The target is RsmD, the 16S rRNA (guanine(966)-N(2))-methyltransferase from unclassified Candidatus Epulonipiscium.

Target sequence: MRVIGGTRRGTKLQSLEGETTRPTTDRIKETLFNMINFDLPECTFLDLFSGSGSIGIEALSRGAKEAIFVEKDKEAFQIIRKNIEKTRLQENSIVHNREVEKVFKMLSKKEFDVIFMDPPYHYENIEDILYKIVENNILAKDGKIIIENSSDALPVKCNKLKIVREKVFRTTTLTFWEKI

Starting binder, a 68-residue minibinder: FLSPKDEKRVLNFHGYLERLLAPLKEAAARGDVSQETVNTAEAFVKPVGMVAELVRIGQEARRRGLPQ

The two are predicted to dock like this:
Amino acid sequence: MRVIGGTRRGTKLQSLEGETTRPTTDRIKETLFNMINFDLPECTFLDLFSGSGSIGIEALSRGAKEAIFVEKDKEAFQIIRKNIEKTRLQENSIVHNREVEKVFKMLSKKEFDVIFMDPPYHYENIEDILYKIVENNILAKDGKIIIENSSDALPVKCNKLKIVREKVFRTTTLTFWEKI
Amino acid sequence: FLSPKDEKRVLNFHGYLERLLAPLKEAAARGDVSQETVNTAEAFVKPVGMVAELVRIGQEARRRGLPQ
């Protein structure tokens, strides 16, 4: 896979192979970044369940000021670091080898303009993650949360957030959330 | 009239372009690039800076209670 746009366009990224994460297809990645393109310059970006890091790296390539990557899998964590090095984005990147559920207190001094998550198939705790985002005040006033999930997953609810946009692919759905 | 989100987008885009200019200006000071290259890049950023300034003027007017 490769960086699709921005200052690192065309740089080849190492893919994550294995059963622990579900990779975002190039079509979904291209559609996502077309939909948020104007939100990226100078943004602070959070990539939860980062996998190979391709989403956070794409955000940096398209003008994000900083991206924070959270990934619990050690192999994936090393791939993120290699991909950041290949794209020469080290100065704009922070990578945490931690469970997403446990990272929020260390993030509580930051506000994110865009929070992206692509949890593994069968991940049951998306609502708890949304609650922790709100509880720790890490979503900026005009920020958005973007969730990539299976189209057949149960509905996700959060009292303090509203879905403002939805993009359905056959098996995958992107939902866009903002503060109420 | 721009929404608050669009105002933020304009200001952020200008800030991003200014961030890209900084290493170019440093390279010109070292002699690694020509001053003409820097001048061309600055001319490209200047219109965005003018729009950003109008946004800031409008934000200040609203903050002072001028017609909204």
């Amino acid at each position: 896979m490769r960086v699709i746009g921005g200052t690192r366009r065309g740089t080849k990224l190492q893919s994550l192979e294995g059963e622990t994460t579900r990779p975002t297809t190039d079509r979904i990645k291209e559609t996502l970044f077309n939909m948020i393109n104007f939100d990226l310059p100078e943004c602070t970006f959070l990539d939860l369940f980062s996998g190979s890091g391709s989403i956070g790296i794409e955000a940096l390539s398209r003008g994000a000021k900083e991206a924070i990557f959270v990934e619990k899998d050690k192999e994936a964590f090393q791939i993120i670091r290699k991909n950041i090095e290949k794209t020469r984005l080290q100065e704009n990147s922070i990578v945490h080898n931690r469970e997403v559920e446990k990272v929020f207190k260390m993030l509580s001094k930051k506000e994110f303009d865009v929070i992206f998550m692509d949890p593994p198939y069968h991940y049951e705790n998306i609502e708890d993650i949304l609650y922790k985002i709100v509880e720790n005040n890490i979503l900026a006033k005009d920020g958005k949360i973007i969730i990539e999930n299976s189209s057949d997953a149960l509905p996700v609810k959060c009292n303090k957030l509203k879905i403002v946009r939805e993009k359905v692919f056959r098996t995958t759905t992107l939902t866009f959330w903002e503060k109420i | 009239f721009l929404s608050p989100k669009d105002e933020k987008r304009v200001l952020n885009f200008h800030g991003y372009l200014e961030r890209l200019l900084a290493p170019l200006k440093e390279a010109a000071a070292r002699g690694d690039v020509s001053q003409e290259t820097v001048n061309t890049a600055e001319a490209f950023v200047k219109p965005v800076g003018m729009v950003a300034e109008l946004v800031r003027i409008g934000q200040e007017a609203r903050r002072r209670g001028l017609p909204q």

All structures here are modelled, and whether a change strengthens or weakens binding is a computational prediction that no experiment has confirmed.

## Trial 1: Asn12Arg + Glu36Leu

Asn12Arg + Glu36Leu outperforms the starting design in silico and becomes the reference. Asn12, on the binder's first helix, lies against the target's Glu42. Arg12 keeps that contact and adds a salt bridge to the target's Asp113, probably a benefit of placing positive charge near two acids. Position 36, on the second helix, has no steady target contact before or after. The mutations arrive together, so their shares are unknown.

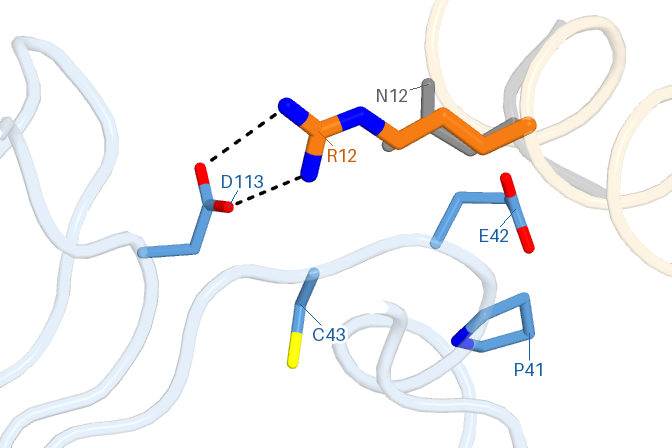
Asn12Arg, with the old side chain in gray, the new one in orange and the target's Pro41, Glu42, Cys43 and Asp113 in blue. Dashes in these pictures mark polar contacts in a single prediction; the discussion ignores those that don't recur across predictions.

## Trial 2: Phe13Tyr

Phe13Tyr leaves predicted affinity about the same, and the reference stands. Phe13, on the first helix, rests against the target's Phe38 and Pro41. Tyr13 keeps both contacts and gains a hydrogen bond to the backbone of the target's Asn37. The ring is what the two residues share, so the added hydroxyl appears to bring little net gain.

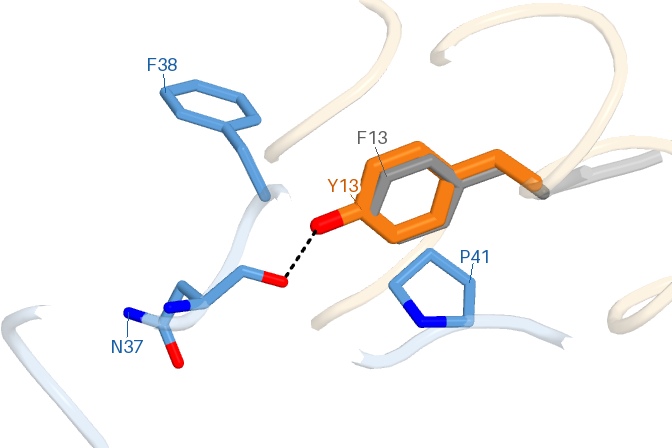
Phe13Tyr beside the target's Asn37, Phe38 and Pro41.

## Trial 3: Phe13Tyr + Arg19Leu

Phe13Tyr + Arg19Leu ranks far lower than the reference and is dropped. In the reference, Arg19, further along the first helix, forms a salt bridge with the target's Glu42 and hydrogen bonds to the backbone of the target's Gly63 and Ala64. The variant has no reliable modelled pose, so its contacts cannot be read. Phe13Tyr alone is neutral, which points to Arg19Leu: leucine can supply neither the charge nor the hydrogen bonds.

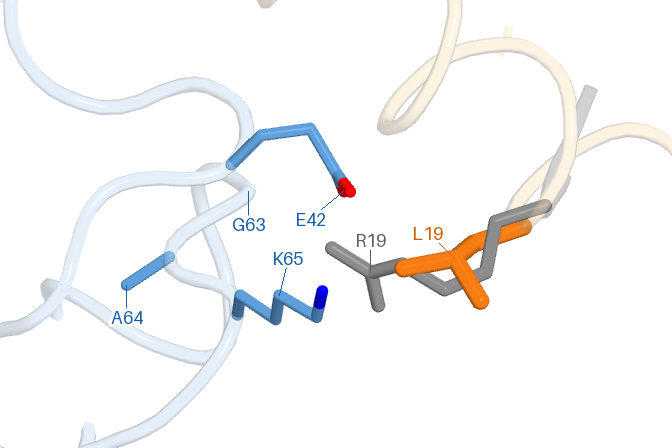
Arg19Leu, laid onto the earlier design's pose, near the target's Glu42, Gly63, Ala64 and Lys65.

## Trial 4: Glu53Gln

Glu53Gln is expected neither to help nor to hurt, and the reference is unchanged. Position 53, on the second helix, sits against the target's Phe38, and glutamine holds the same contact. The two side chains are similar in size, and the negative charge seems to matter little beside an uncharged phenylalanine.

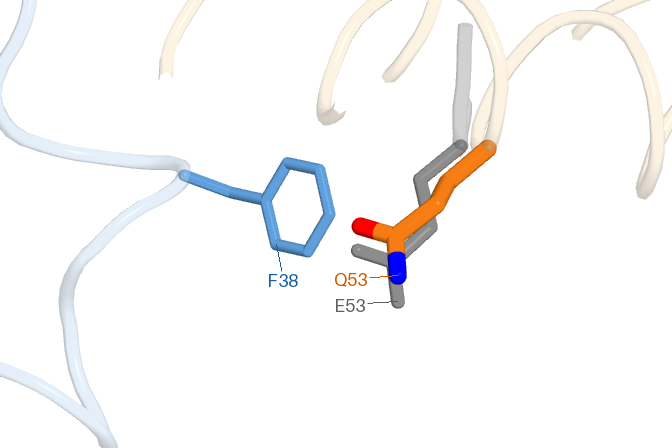
Glu53Gln against the target's Phe38.

## Trial 5: Gln35Glu

Gln35Glu is expected to enhance affinity, and it is carried forward in a new reference. Gln35, near the start of the second helix, has no steady target contact; Glu35 makes only a marginal one, with the target's Arg9 and Gly10. Nearby, the binder's Leu36 now touches the target's Thr7 and Arg8, and the binder's Asn39 hydrogen-bonds to the backbone of Thr7. A negative charge close to the target's Arg9 plausibly contributes.

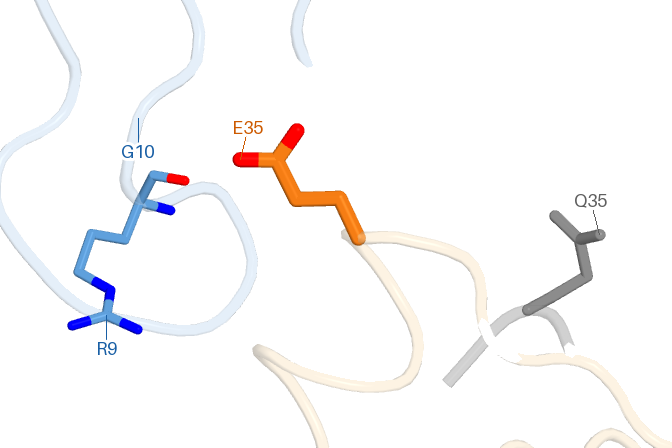
Gln35Glu, with the old binder laid onto the new pose, near the target's Arg9 and Gly10.

## Trial 6: Lys5Arg

Lys5Arg ranks level with the reference, which stays in place. Lys5, early in the first helix, forms a salt bridge with the target's Glu178 but lies close to Lys144, a like charge. Arg5 keeps both features and also touches the target's Asp142. Since the positive charge is preserved, so, it seems, is the balance of attraction and repulsion.

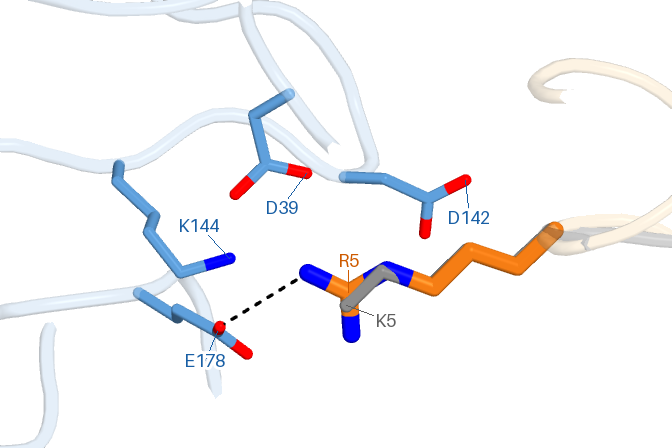
Lys5Arg among the target's Asp39, Asp142, Lys144 and Glu178.

## Trial 7: Val10Ile

Val10Ile makes no real difference to predicted affinity, and the reference holds. Position 10, on the first helix, has no steady contact with the target as either valine or isoleucine. A slightly larger greasy side chain that does not reach the target would be expected to change little.

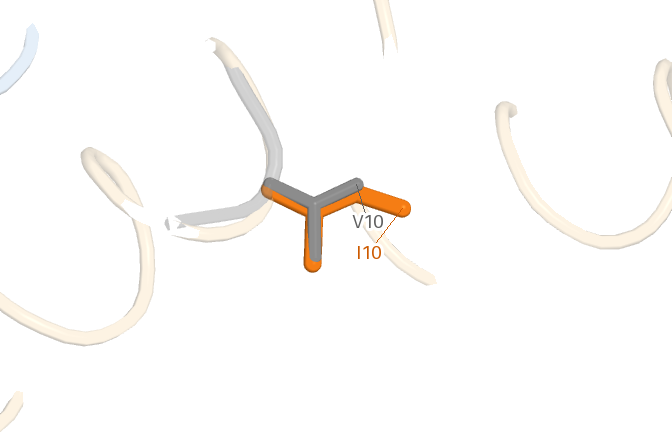
Val10Ile, with no target residue close enough to be drawn.

## Trial 8: Ala43Glu

Ala43Glu performs about as well in silico as the reference, so it is not adopted. Ala43, on the second helix, only grazes the target's Thr7, whereas Glu43 rests against Gly6 and Thr7. The binder's Met50 also gains the target's Pro41. In exchange, the binder's Arg9 loses Phe38, and Leu36 loses Thr7 and Arg8. These gains and losses may roughly cancel.

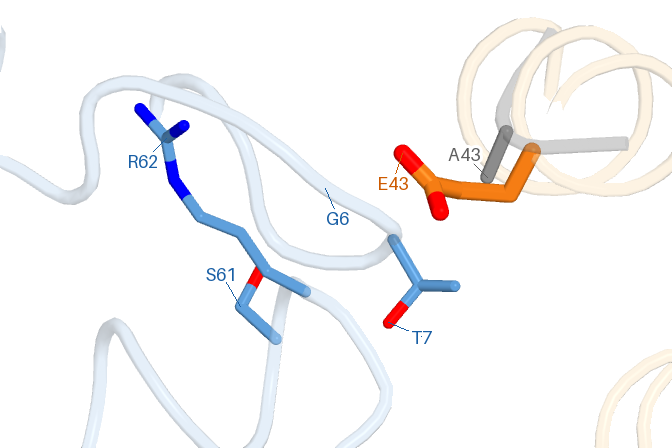
Ala43Glu near the target's Gly6, Thr7, Ser61 and Arg62.

## Trial 9: Glu35Met

Glu35Met is expected to reduce affinity sharply, and the reference keeps Glu35. That residue, gained in trial 5, has its slight contact with the target's Arg9 and Gly10. The methionine variant yields no dependable pose, so no new contacts can be described. Methionine replaces an acid with a greasy side chain beside an arginine, a likely mismatch.

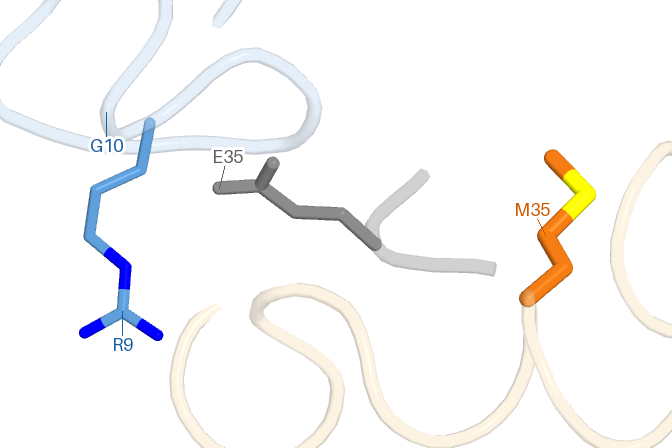
Glu35Met, laid onto the earlier design's pose, near the target's Arg9 and Gly10.

## Trial 10: Phe13Ile

Phe13Ile ranks higher and gives a new reference. Phe13 touches the target's Phe38 and Pro41; Ile13 keeps only Pro41. Elsewhere, the binder's Met50 exchanges the target's Asn37 for Pro41, and Leu36 loses Thr7. The contact list therefore does not explain the gain, although a smaller, non-aromatic side chain may simply fit better here.

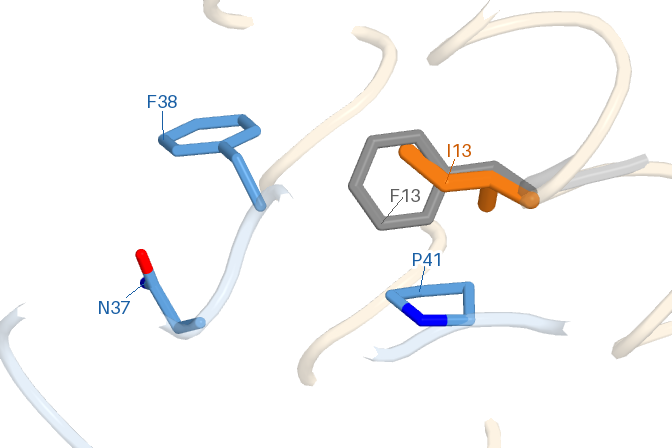
Phe13Ile near the target's Asn37, Phe38 and Pro41.

## Trial 11: Ile13Tyr

Ile13Tyr underperforms the reference in silico, and Ile13 stays. Tyr13 regains the target's Phe38 while holding Pro41, but the binder's Met50 loses its own contact with Pro41. As in trial 10, touching Phe38 from this position does not go with a better ranking. The bulk of the aromatic ring may be the drawback.

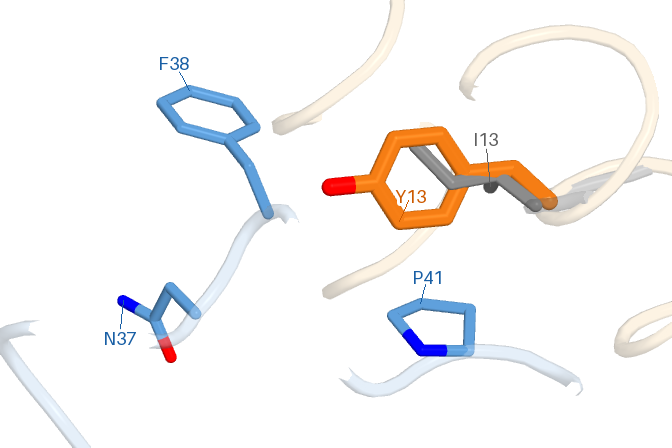
Ile13Tyr near the target's Asn37, Phe38 and Pro41.

## Trial 12: Glu53Asp + Leu54Lys

Glu53Asp + Leu54Lys is expected to hurt badly, and the reference is kept. These neighbors on the second helix both lie against the target's Phe38 in the reference. The double variant has no trustworthy pose to compare. Putting a charged lysine where greasy Leu54 meets an aromatic ring is a plausible cause, but the shorter Asp53 could also contribute, and this trial cannot separate them.

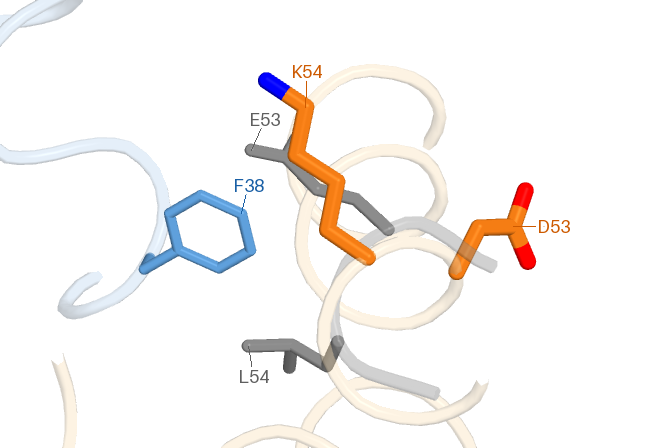
Glu53Asp and Leu54Lys, laid onto the earlier design's pose, near the target's Phe38.

## Trial 13: Gly15Pro + Glu42Val

Gly15Pro + Glu42Val gives a much lower predicted affinity and is rejected. Pro15, on the first helix, sits more firmly against the target's Glu42 than Gly15 does. On the second helix, the binder's Glu42 loses its salt bridge with the target's Arg9 on becoming valine. Gains by the binder's Lys8 with Asp113 and Met50 with Asn37 do not compensate. Proline's tendency to disrupt helices and the lost charge pair are both candidate causes, not separated here.

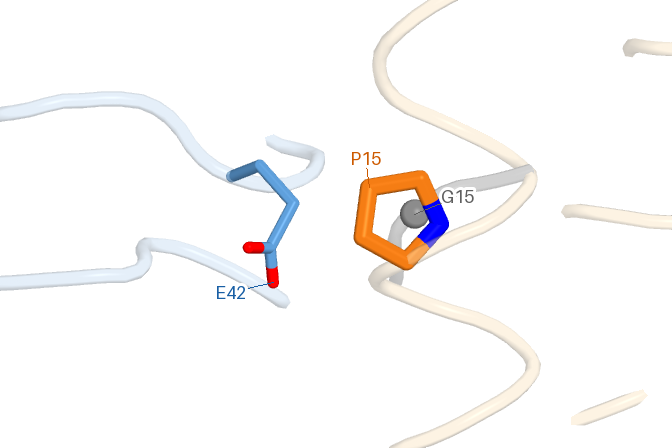
Gly15Pro beside the target's Glu42.

## Trial 14: Leu36Asp

Leu36Asp falls far below the reference in the computed ranking, so Leu36 remains. In the reference, Leu36 lies against the target's Arg8 from the second helix. No settled pose emerges for the aspartate variant. An acid near an arginine might look attractive, yet the prediction suggests that leucine's greasy bulk matters more at this position.

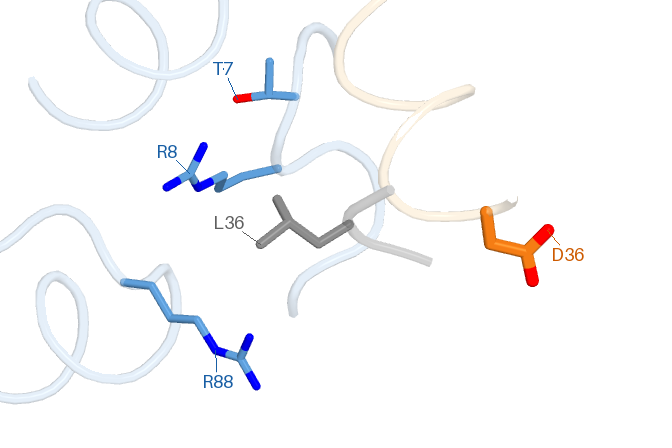
Leu36Asp, laid onto the earlier design's pose, near the target's Thr7, Arg8 and Arg88.

## Trial 15: Tyr16Arg

Tyr16Arg is expected to reduce affinity greatly, and the reference retains Tyr16. This first-helix tyrosine lies against the target's Pro41, Glu42 and Gly63. The arginine variant cannot be placed with confidence. Arginine could in principle pair with Glu42, but losing the aromatic surface beside Pro41 probably costs more.

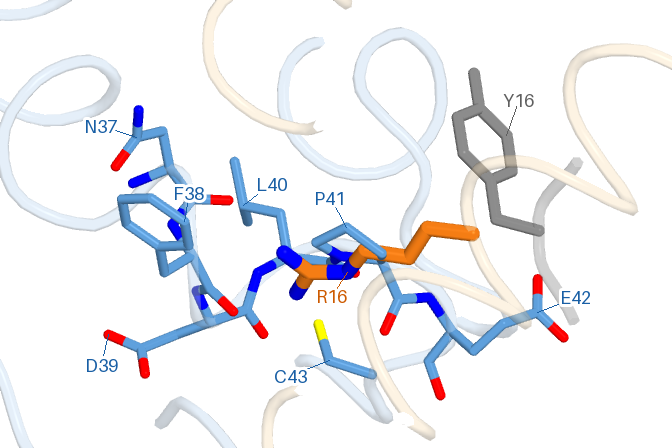
Tyr16Arg, laid onto the earlier design's pose, near the target's Asn37, Phe38, Asp39, Leu40, Pro41, Glu42 and Cys43.

## Trial 16: Val55Leu

Val55Leu outperforms the reference in silico and replaces it. Position 55, on the second helix, has no steady target contact with either side chain, and no other contact change is seen. The interface therefore offers no explanation for the gain.

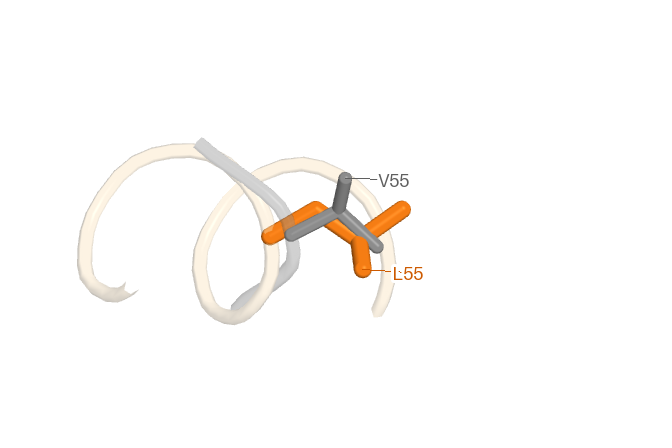
Val55Leu, with no target residue close enough to be drawn.

## Trial 17: Gly15Ala + Pro47His

Gly15Ala + Pro47His ranks higher, and both mutations enter the reference. Ala15 rests against the target's Glu42, which Gly15 only grazes. His47, on the second helix, meets the target's Pro41, where Pro47 has no steady contact. The binder's Leu36 regains Thr7, while Met50 loses Pro41. Alanine generally suits a helix better than glycine, which may help, but the two contributions are not separated.

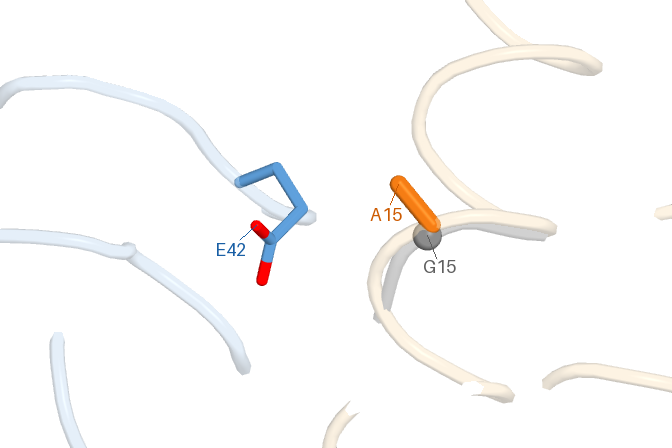
Gly15Ala beside the target's Glu42.

## The final design

The design from trial 17 is the best overall, and its predicted affinity is far higher than the starting design's. It carries Asn12Arg, Phe13Ile, Gly15Ala, Gln35Glu, Glu36Leu, Pro47His and Val55Leu.

Final binder: FLSPKDEKRVLRIHAYLERLLAPLKEAAARGDVSELTVNTAEAFVKHVGMVAELLRIGQEARRRGLPQ

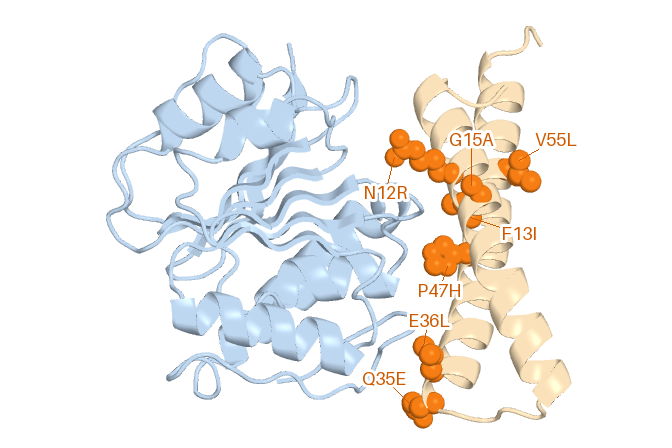
The whole modelled complex, with the target in pale blue, the binder in pale orange and the side chains that differ from the start as orange spheres.

## What this target wants from a binder

The predictions favor two binder helices that match a mixed surface. Around the target's Glu42, the first helix needs positive charge: Arg19 appears essential, and Arg12, which also reaches Asp113, is promising though tested only alongside Glu36Leu. Tyr16 should stay aromatic against Pro41, while position 13 prefers isoleucine to phenylalanine or tyrosine.

On the second helix, an acid at position 35 suits the surroundings of the target's Arg9, and methionine there is best avoided. The binder's Glu42 pairs with that same arginine and is worth keeping, though its loss was tested only together with Gly15Pro. Position 36 calls for a greasy side chain; aspartate is strongly disfavored. Leu54 probably should stay greasy against the target's Phe38, while position 53 tolerates glutamine.

Proline at position 15 is a risk, and alanine looks acceptable. Positions 5, 10 and 43 tolerate the changes tried. The gain at position 55 is a reminder that a residue without target contacts can still matter in the predictions.